Engineer: The target is the chaperone NapD from Betaproteobacteria: MKIVSLVLKYLPEHTRDVQLGVEAVPGASVAHDQGDGRMLVLIEDGEGYAVSDSIIQVHHVPHVMSVTLAYEYCDDALEPEEA

The starting binder is a nanobody, numbered sequentially rather than by an antibody scheme: EVQLVESGGGLVQPGGSLRLSCAASGRTISTLAMAWYRQAPGKGRELVAGISTGGSTEYADSVKGRFTISRDNAKNTLYLQMNSLRPEDTAVYYCAATDMNLDVIYLGQPGVFDYWGQGTLVTVSS

Predicted complex (target, then binder):
């Protein structure tokens, strides 16, 4: 099981576009956003995608200026990580 | 721009108490979510306690009931009162802050913090 959180920076006028772009990435959800140009995004394990690929897709969301890893949890004892 | 300076660390016997201080400058701490983290030799940084801008608090299980996070807005200072200290509490203690108005449940994620102090050493030993 793998959970990653990311802090995104963006210009506040693009808040809705960034939220929509993040929500379209497999396994990604918006954990916190108050419209001030920062967003906390969670990416969780699921079927049909790799968390590493979803992290790359978040970088490519239009209007995202930067992406910083905030937290990573990985529990390999339960299941192998497969794409 | 926020600057954080920790103080109050030292050598203390098991069962003793210390109060750590984190003096903030550049912003009022009422606009910041803040936390204490610690790092023991050979280990990663771990959350000790966090406080949201609204005053909600969260504690690591290992310190709950022994440590209290608090702040004094007039002095622009964050505190950690540490009671019933144990040898396993030995670590460098760091103050951290963000201007994101985060729910306290996210303060255990170290990458949400933009500002970190340089740390203060706490040694608990006979």
């Amino acid at each position: 099981m793998k959970i990653v959180s990311l802090v995104l920076k963006y210009l506040p006028e693009h808040t809705r576009d960034v939220q929509l772009g993040v929500e379209a990435v497999p396994g990604a959800s918006v954990a916190h956003d108050q419209g001030d140009g920062r967003m906390l995004v969670l990416i969780e394990d699921g079927e049909g995608y790799a968390v590493s690929d979803s992290i790359i897709q978040v970088h490519h969301v239009p209007h995202v200026m930067s992406v910083t890893l905030a937290y990573e949890y990985c529990d390999d004892a339960l299941e192998p990580e497969e794409a | 721009e926020v600057q954080l300076v920790e103080s109050g660390g030292g050598l203390v016997q098991p069962g003793g108490s210390l109060r750590l201080s984190c003096a903030a400058s550049g912003r009022t701490i009422s606009t910041l979510a803040m936390a204490w983290y610690r790092q023991a030799p050979g280990k990663g940084r771990e959350l000790v306690a966090g406080i949201s801008t609204g005053g909600s608090t969260e504690y690591a299980d290992s310190v709950k009931g022994r440590f209290t996070i608090s702040r004094d807005n007039a002095k622009n200072t964050l505190y950690l009162q540490m009671n019933s200290l144990r040898p396993e509490d030995t670590a460098v203690y760091y103050c951290a802050a963000t201007d994101m108005n985060l729910d306290v449940i996210y303060l255990g994620q170290p990458g949400v913090f933009d500002y970190w102090g340089q740390g203060t050493l706490v040694t608990v030993s006979s």

What does the site look like?

Analyst: It lies mostly on NapD's strands and is met by the binder's CDR3 loop. Binder Asp99 and Asp114 form salt bridges with target Arg38, while binder Met100 rests against target Val7 and Arg38. Binder Leu102 meets target His32, and binder Tyr106 covers target Ala31 and Leu40. Binder Gln109 hydrogen-bonds to target Ser5 and leans on Tyr71, and binder Gly111 shares a backbone hydrogen bond with target Ala70. All structures and outcomes here are computed predictions, and real binding may differ.

Engineer: With that design as the template, our running best, what does Gly111 to Val do?

Analyst: Predicted binding is much weaker. The variant has no reliable placement on NapD. Glycine's backbone bond to target Ala70 may require a close approach that a branched side chain obstructs.

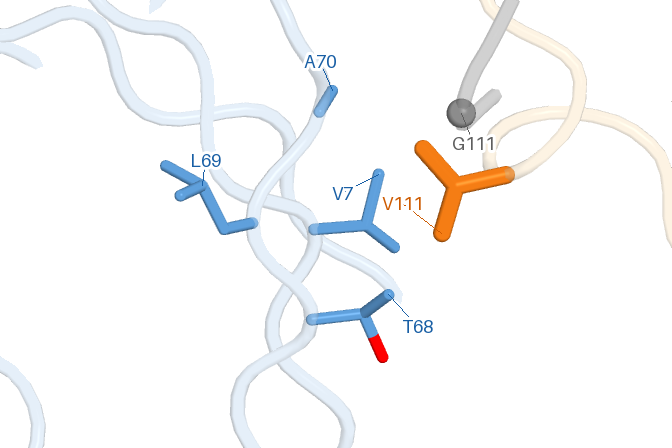
Gly111 to Val, with the old residue gray, the new one orange, and target Val7, Thr68, Leu69 and Ala70 blue. Only one of the repeated predictions is pictured each time, with dashes for its possible hydrogen bonds; only those that persist from model to model count as bonds in the text.

Engineer: What about Gly111 to Tyr with Val112 to Phe?

Analyst: The pair comes out far behind in the prediction, with no trustworthy pose. In the template, Val112 only grazes target Val7, Leu40 and Ala70. Adding rings might crowd the backbone pairing beside it, but neither substitution can be blamed alone.

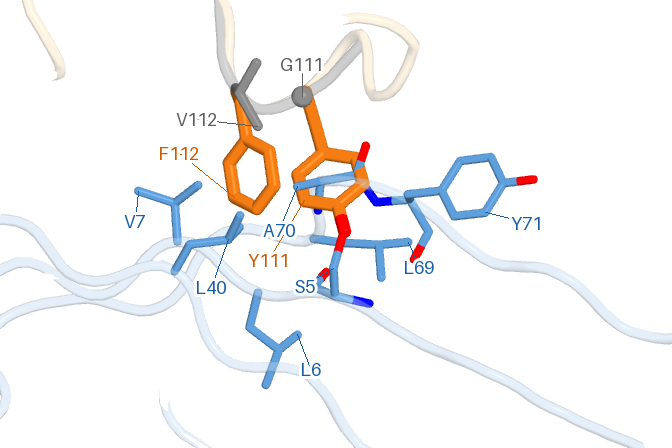
Gly111 to Tyr and Val112 to Phe, overlaid on the template's pose, near target Val7, Leu40, Ala70 and Tyr71.

Engineer: And Asn101 to His with Tyr106 to Trp?

Analyst: This is expected to hurt badly. Binder Asn101 only brushes target His32 and Gln34, while binder Tyr106 lies against target Ala31 and Leu40. The larger tryptophan may not fit there, though the variant's position is too uncertain to tell.

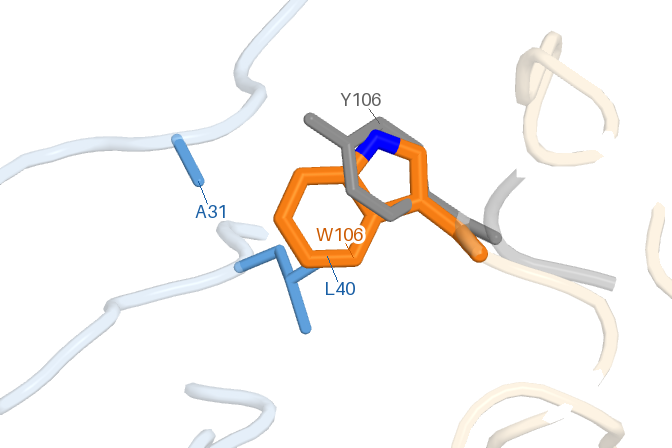
Tyr106 to Trp beside target Ala31 and Leu40.

Engineer: How does Leu102 to Thr with Asp114 to Trp fare?

Analyst: It is predicted to impair binding severely, and no dependable pose emerges. It shortens the side chain touching target His32 and removes a negative charge paired with target Arg38. Either loss could matter.

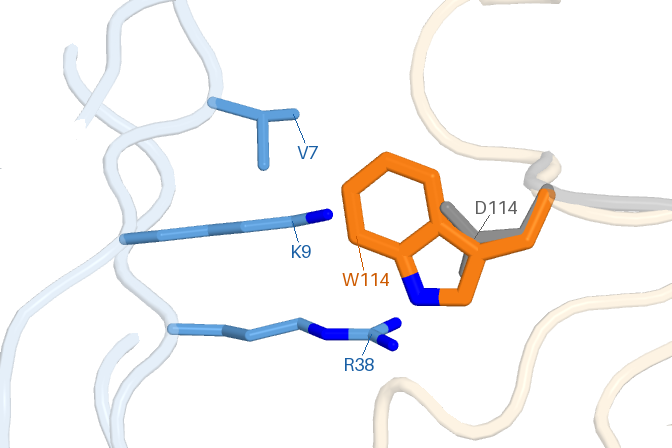
Asp114 to Trp, overlaid on the template's pose, with target Val7, Lys9 and Arg38.

Engineer: What of Gly108 to Tyr with Val112 to Gly?

Analyst: Predicted binding is far weaker, without a convincing pose. Binder Gly108 hardly reaches target Tyr71, and binder Val112 makes only light contact, so the contacts explain little. Moving a flexible glycine could alter the loop's shape.

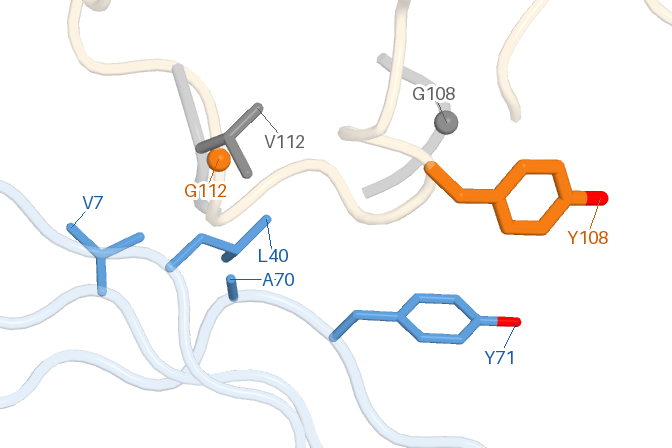
Gly108 to Tyr and Val112 to Gly, overlaid on the template's pose, with target Val7, Leu40, Ala70 and Tyr71.

Engineer: And Gly108 to Arg with Gln109 to Phe?

Analyst: That comes out ahead in the prediction, and both substitutions enter the template. Binder Phe109 gives up glutamine's hydrogen bond but spreads across target Ser5, Leu40, Leu42, Ala70 and Tyr71, a largely nonpolar patch suited to an aromatic ring. Binder Arg108 only skims target Tyr71, as glycine does. The contacts point to phenylalanine, although this variant cannot separate the two.

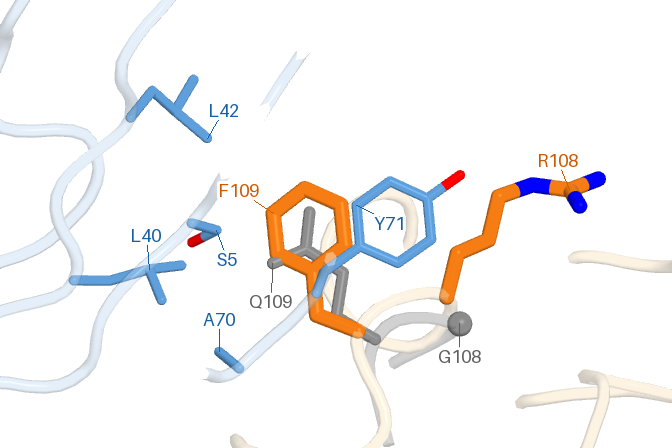
Gln109 to Phe and Gly108 to Arg with target Ser5, Leu40, Leu42, Ala70 and Tyr71.

Engineer: On that template, what does Asp99 to Gln do?

Analyst: It is expected to hurt. Neutral glutamine loses the salt bridge to target Arg38 and finds no lasting partner. Binder Met100 picks up target Val7, and binder Asn101 gains a backbone hydrogen bond to target His32, but these apparently do not replace the charge pairing.

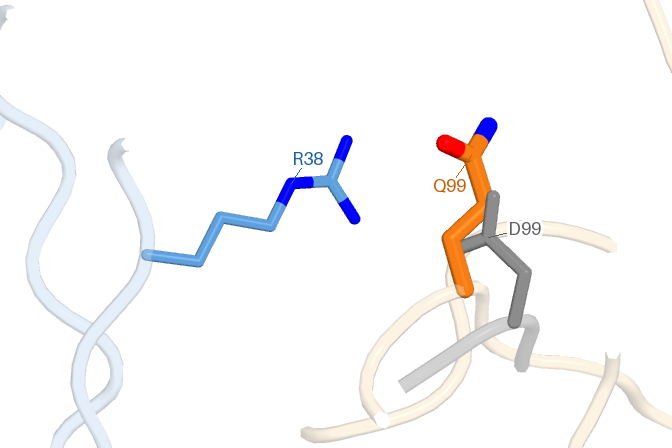
Asp99 to Gln beside target Arg38.

Engineer: What about Met100 to Trp?

Analyst: Predicted binding is stronger, and this variant becomes the template. Just before the substitution, methionine packs only against target Arg38. Tryptophan keeps that contact and adds target Val7, His32, Met39 and Leu40. Its broad, rigid ring plausibly covers strand surface that a slender methionine leaves exposed.

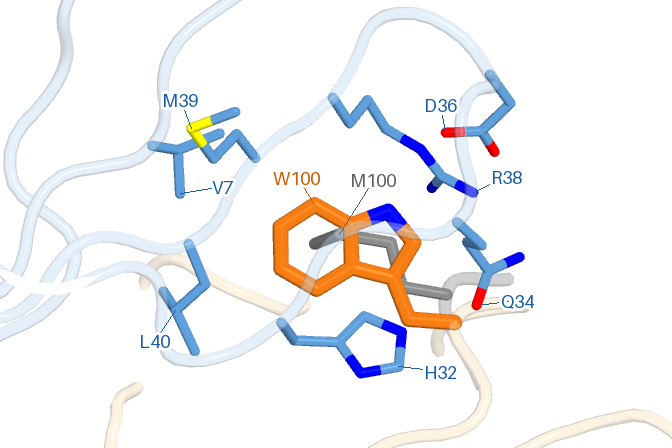
Met100 to Trp with target Val7, His32, Arg38, Met39 and Leu40.

Engineer: And Glu58 to Ile, in CDR2?

Analyst: It falls far behind in the prediction. Neither side chain has a persistent contact with NapD, and binder Asn101 gains a backbone hydrogen bond to target His32. The contacts do not explain this result.

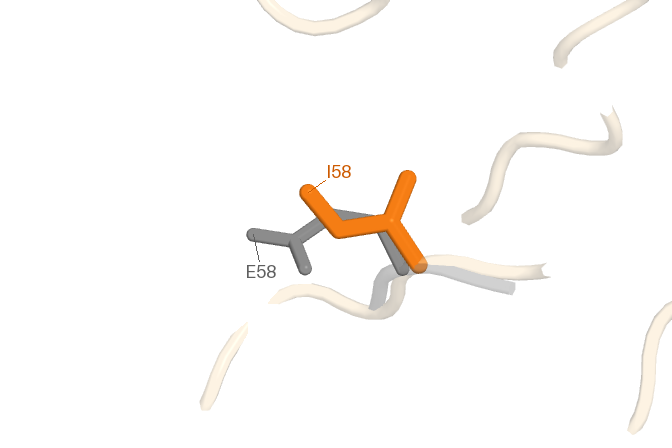
Glu58 to Ile, with no target residue near enough to draw.

Engineer: What happens with Trp100 to Met plus Phe109 to Met?

Analyst: Together they are predicted to impair binding greatly. Binder position 100 keeps target His32 and Arg38 but loses Val7, Met39 and Leu40, while binder position 109 loses target Leu42. Binder Asp99 adds a backbone hydrogen bond to target Gln34, yet flexible chains seem a poor exchange for the pair of rings.

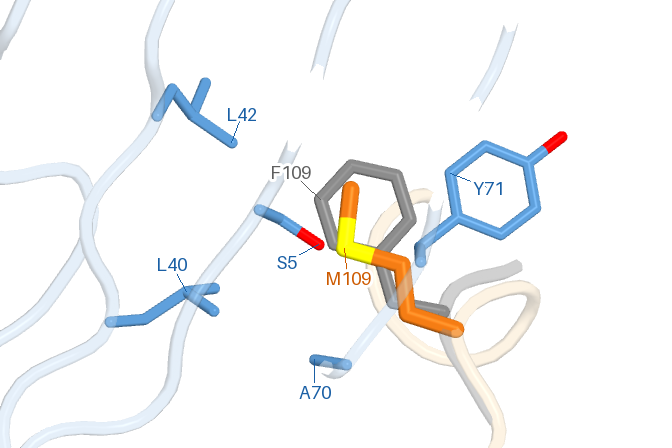
Phe109 to Met with target Ser5, Leu40, Leu42, Ala70 and Tyr71.

Engineer: How about Phe109 to Leu?

Analyst: Predicted binding is much weaker. Leucine holds target Leu40 and Tyr71 but misses Ser5, Leu42 and Ala70. Elsewhere, binder Val112 leaves target Leu40 and binder Asp114 loses its salt bridge, although binder Tyr106 gains a hydrogen bond to the backbone of target Ala31. Being nonpolar appears insufficient at position 109.

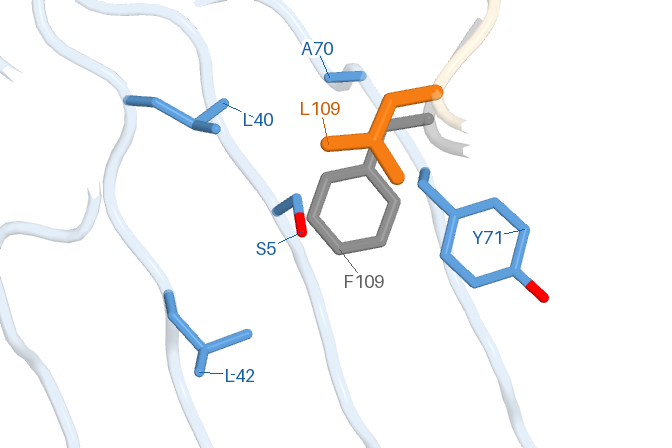
Phe109 to Leu with target Ser5, Leu40, Leu42, Ala70 and Tyr71.

Engineer: And Asn101 to Val with Asp114 to Asn?

Analyst: This is expected to hurt considerably, and the binder cannot be placed with confidence. In the template, Asn101 makes a backbone hydrogen bond to target Gln34, and binder Asp114 pairs with target Arg38. Asparagine keeps aspartate's shape without its charge, a plausible cause, though valine may contribute.

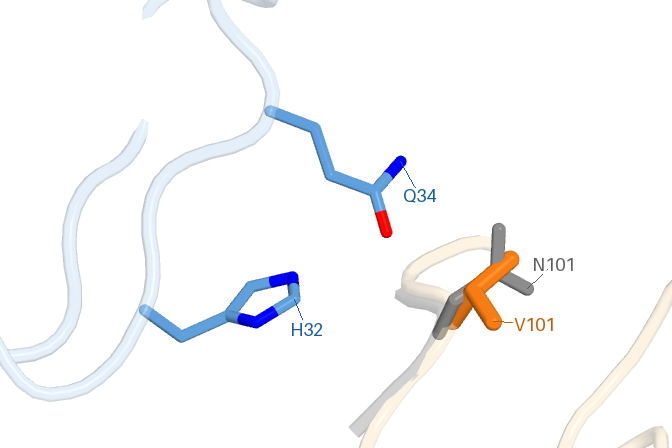
Asn101 to Val beside target His32 and Gln34.

Engineer: What does Asn101 to Leu with Tyr106 to Leu give?

Analyst: A variant that comes out far behind in the prediction. Binder Leu101 retains the backbone bond to target Gln34. Binder Leu106 keeps target Leu40 but trades Ala31 for His32, and binder Gly111 loses its bond to target Ala70. That distant loss suggests the pair changes how the loop sits.

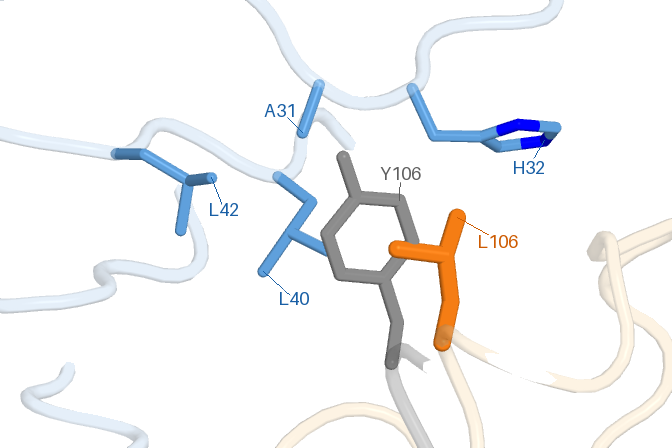
Tyr106 to Leu with target Ala31, His32, Leu40 and Leu42.

Engineer: What about Gly111 to Leu?

Analyst: It is predicted to impair binding. Leucine presses against target Thr68, Leu69 and Ala70 in place of the backbone hydrogen bond, and the pose shifts. Binder Phe109 gains target Glu72 but comes off Leu40, Ala70 and Tyr71. Making room for a side chain here seems to displace the nearby ring.

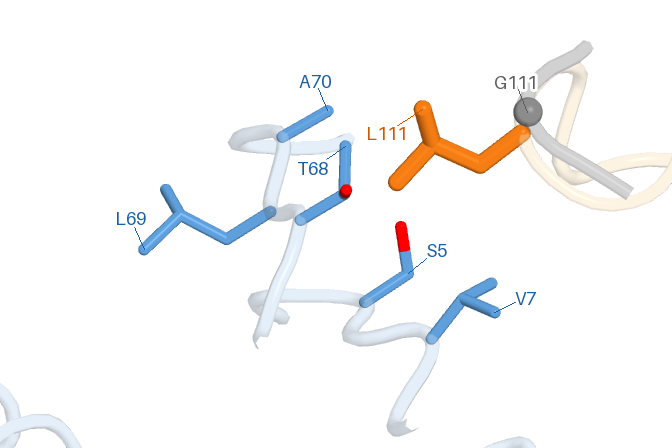
Gly111 to Leu with target Ser5, Val7, Thr68, Leu69 and Ala70.

Engineer: And Asp99 to Gln with Leu102 to Gln?

Analyst: Predicted binding is far weaker, with no credible pose. Removing the binder's Asp99 charge is already unfavorable in an earlier template. Putting a polar amide where leucine rests on target His32 may add to the cost.

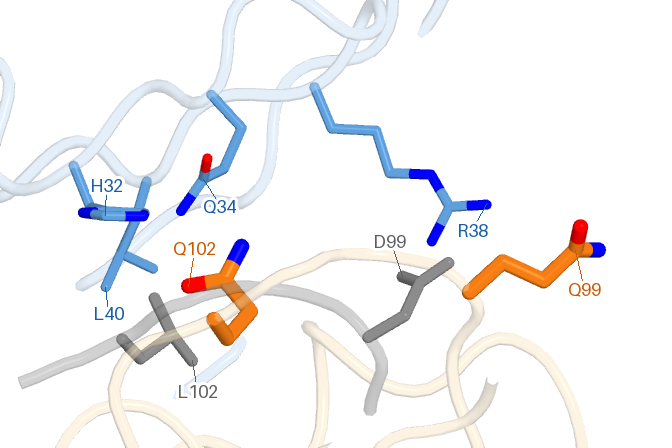
Leu102 to Gln and Asp99 to Gln with target His32, Gln34, Arg38 and Leu40.

Engineer: How does Phe109 to Met do by itself?

Analyst: It lands far behind in the prediction, even with binder Trp100 in place. Methionine keeps target Ser5, Leu40 and Tyr71 but loses Leu42 and Ala70. As with leucine, it probably lacks the breadth to span this patch.

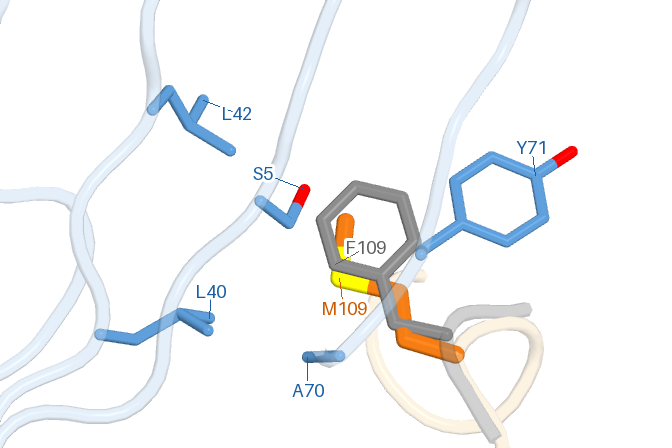
Phe109 to Met beside target Ser5, Leu40, Leu42, Ala70 and Tyr71.

Engineer: What about Trp100 to Tyr?

Analyst: That is expected to hurt a great deal. Tyrosine still contacts target Val7, His32 and Arg38, but hydrogen-bonds to the backbone of Met39 and Leu40 instead of packing against them. Binder Asn101 switches its bond from target Gln34 to His32, binder Tyr106 loses target Ala31, and binder Phe109 loses target Leu42. Satisfying the hydroxyl may pull the loop out of its better fit.

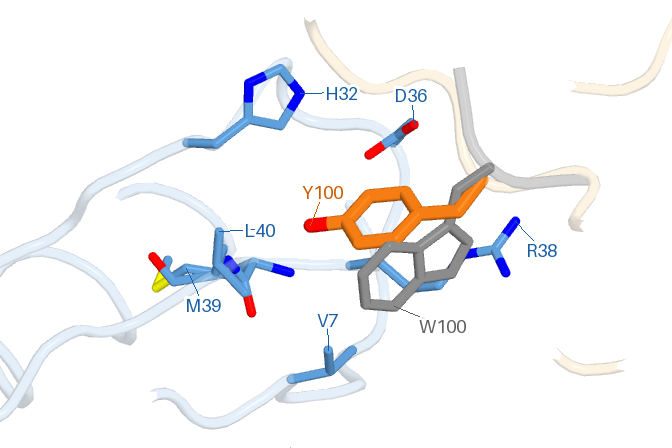
Trp100 to Tyr, with the old binder overlaid on the new pose, near target Val7, His32, Arg38, Met39 and Leu40.

Engineer: And Phe109 to Lys?

Analyst: Predicted binding is much weaker, and the placement is unreliable. Lysine removes the ring lying over target Leu40, Leu42 and Tyr71, and burying its charge on that patch would probably be costly.

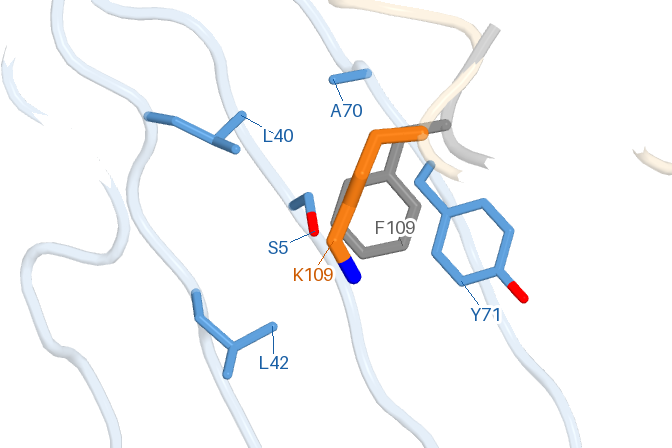
Phe109 to Lys with target Ser5, Leu40, Leu42, Ala70 and Tyr71.

Engineer: Which design is best overall?

Analyst: The template carrying Met100 to Trp, Gly108 to Arg and Gln109 to Phe. It comes out far ahead of the start in the prediction, with moderate confidence in its interface.

Its sequence is: EVQLVESGGGLVQPGGSLRLSCAASGRTISTLAMAWYRQAPGKGRELVAGISTGGSTEYADSVKGRFTISRDNAKNTLYLQMNSLRPEDTAVYYCAATDWNLDVIYLRFPGVFDYWGQGTLVTVSS

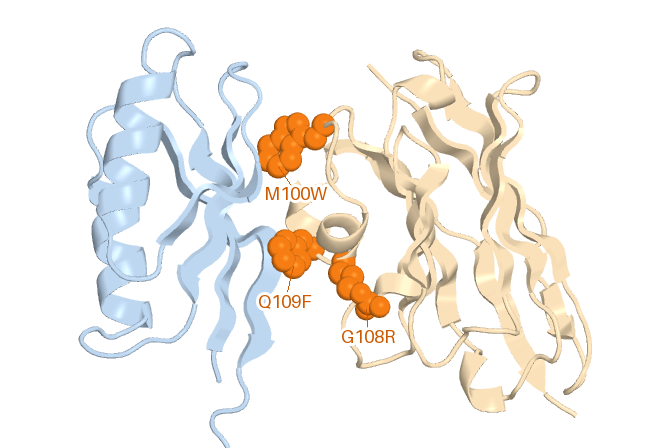
The final complex, with NapD pale blue, the binder pale orange, and side chains changed from the start as orange spheres.

Engineer: So what does this target want from a binder?

Analyst: The predictions favor a CDR3 that lays broad aromatic rings on NapD's strands: tryptophan at binder position 100, over target Val7, His32, Arg38, Met39 and Leu40, and phenylalanine at 109, over target Ser5, Leu40, Leu42, Ala70 and Tyr71. They also favor aspartate at 99, facing target Arg38, and glycine at 111, bonded to the backbone of target Ala70.

The salt bridge from binder Asp114, the backbone bond from Asn101 and the packing of Leu102, Tyr106 and Val112 look worth keeping, though those positions change only in paired substitutions. Binder Arg108 has no demonstrated role of its own.

The predictions disfavor nonaromatic replacements at 109, tyrosine or methionine at 100, neutralizing the aspartates, and bulk at 111. They also disfavor isoleucine in place of binder Glu58, so a position without target contacts is not automatically free to change.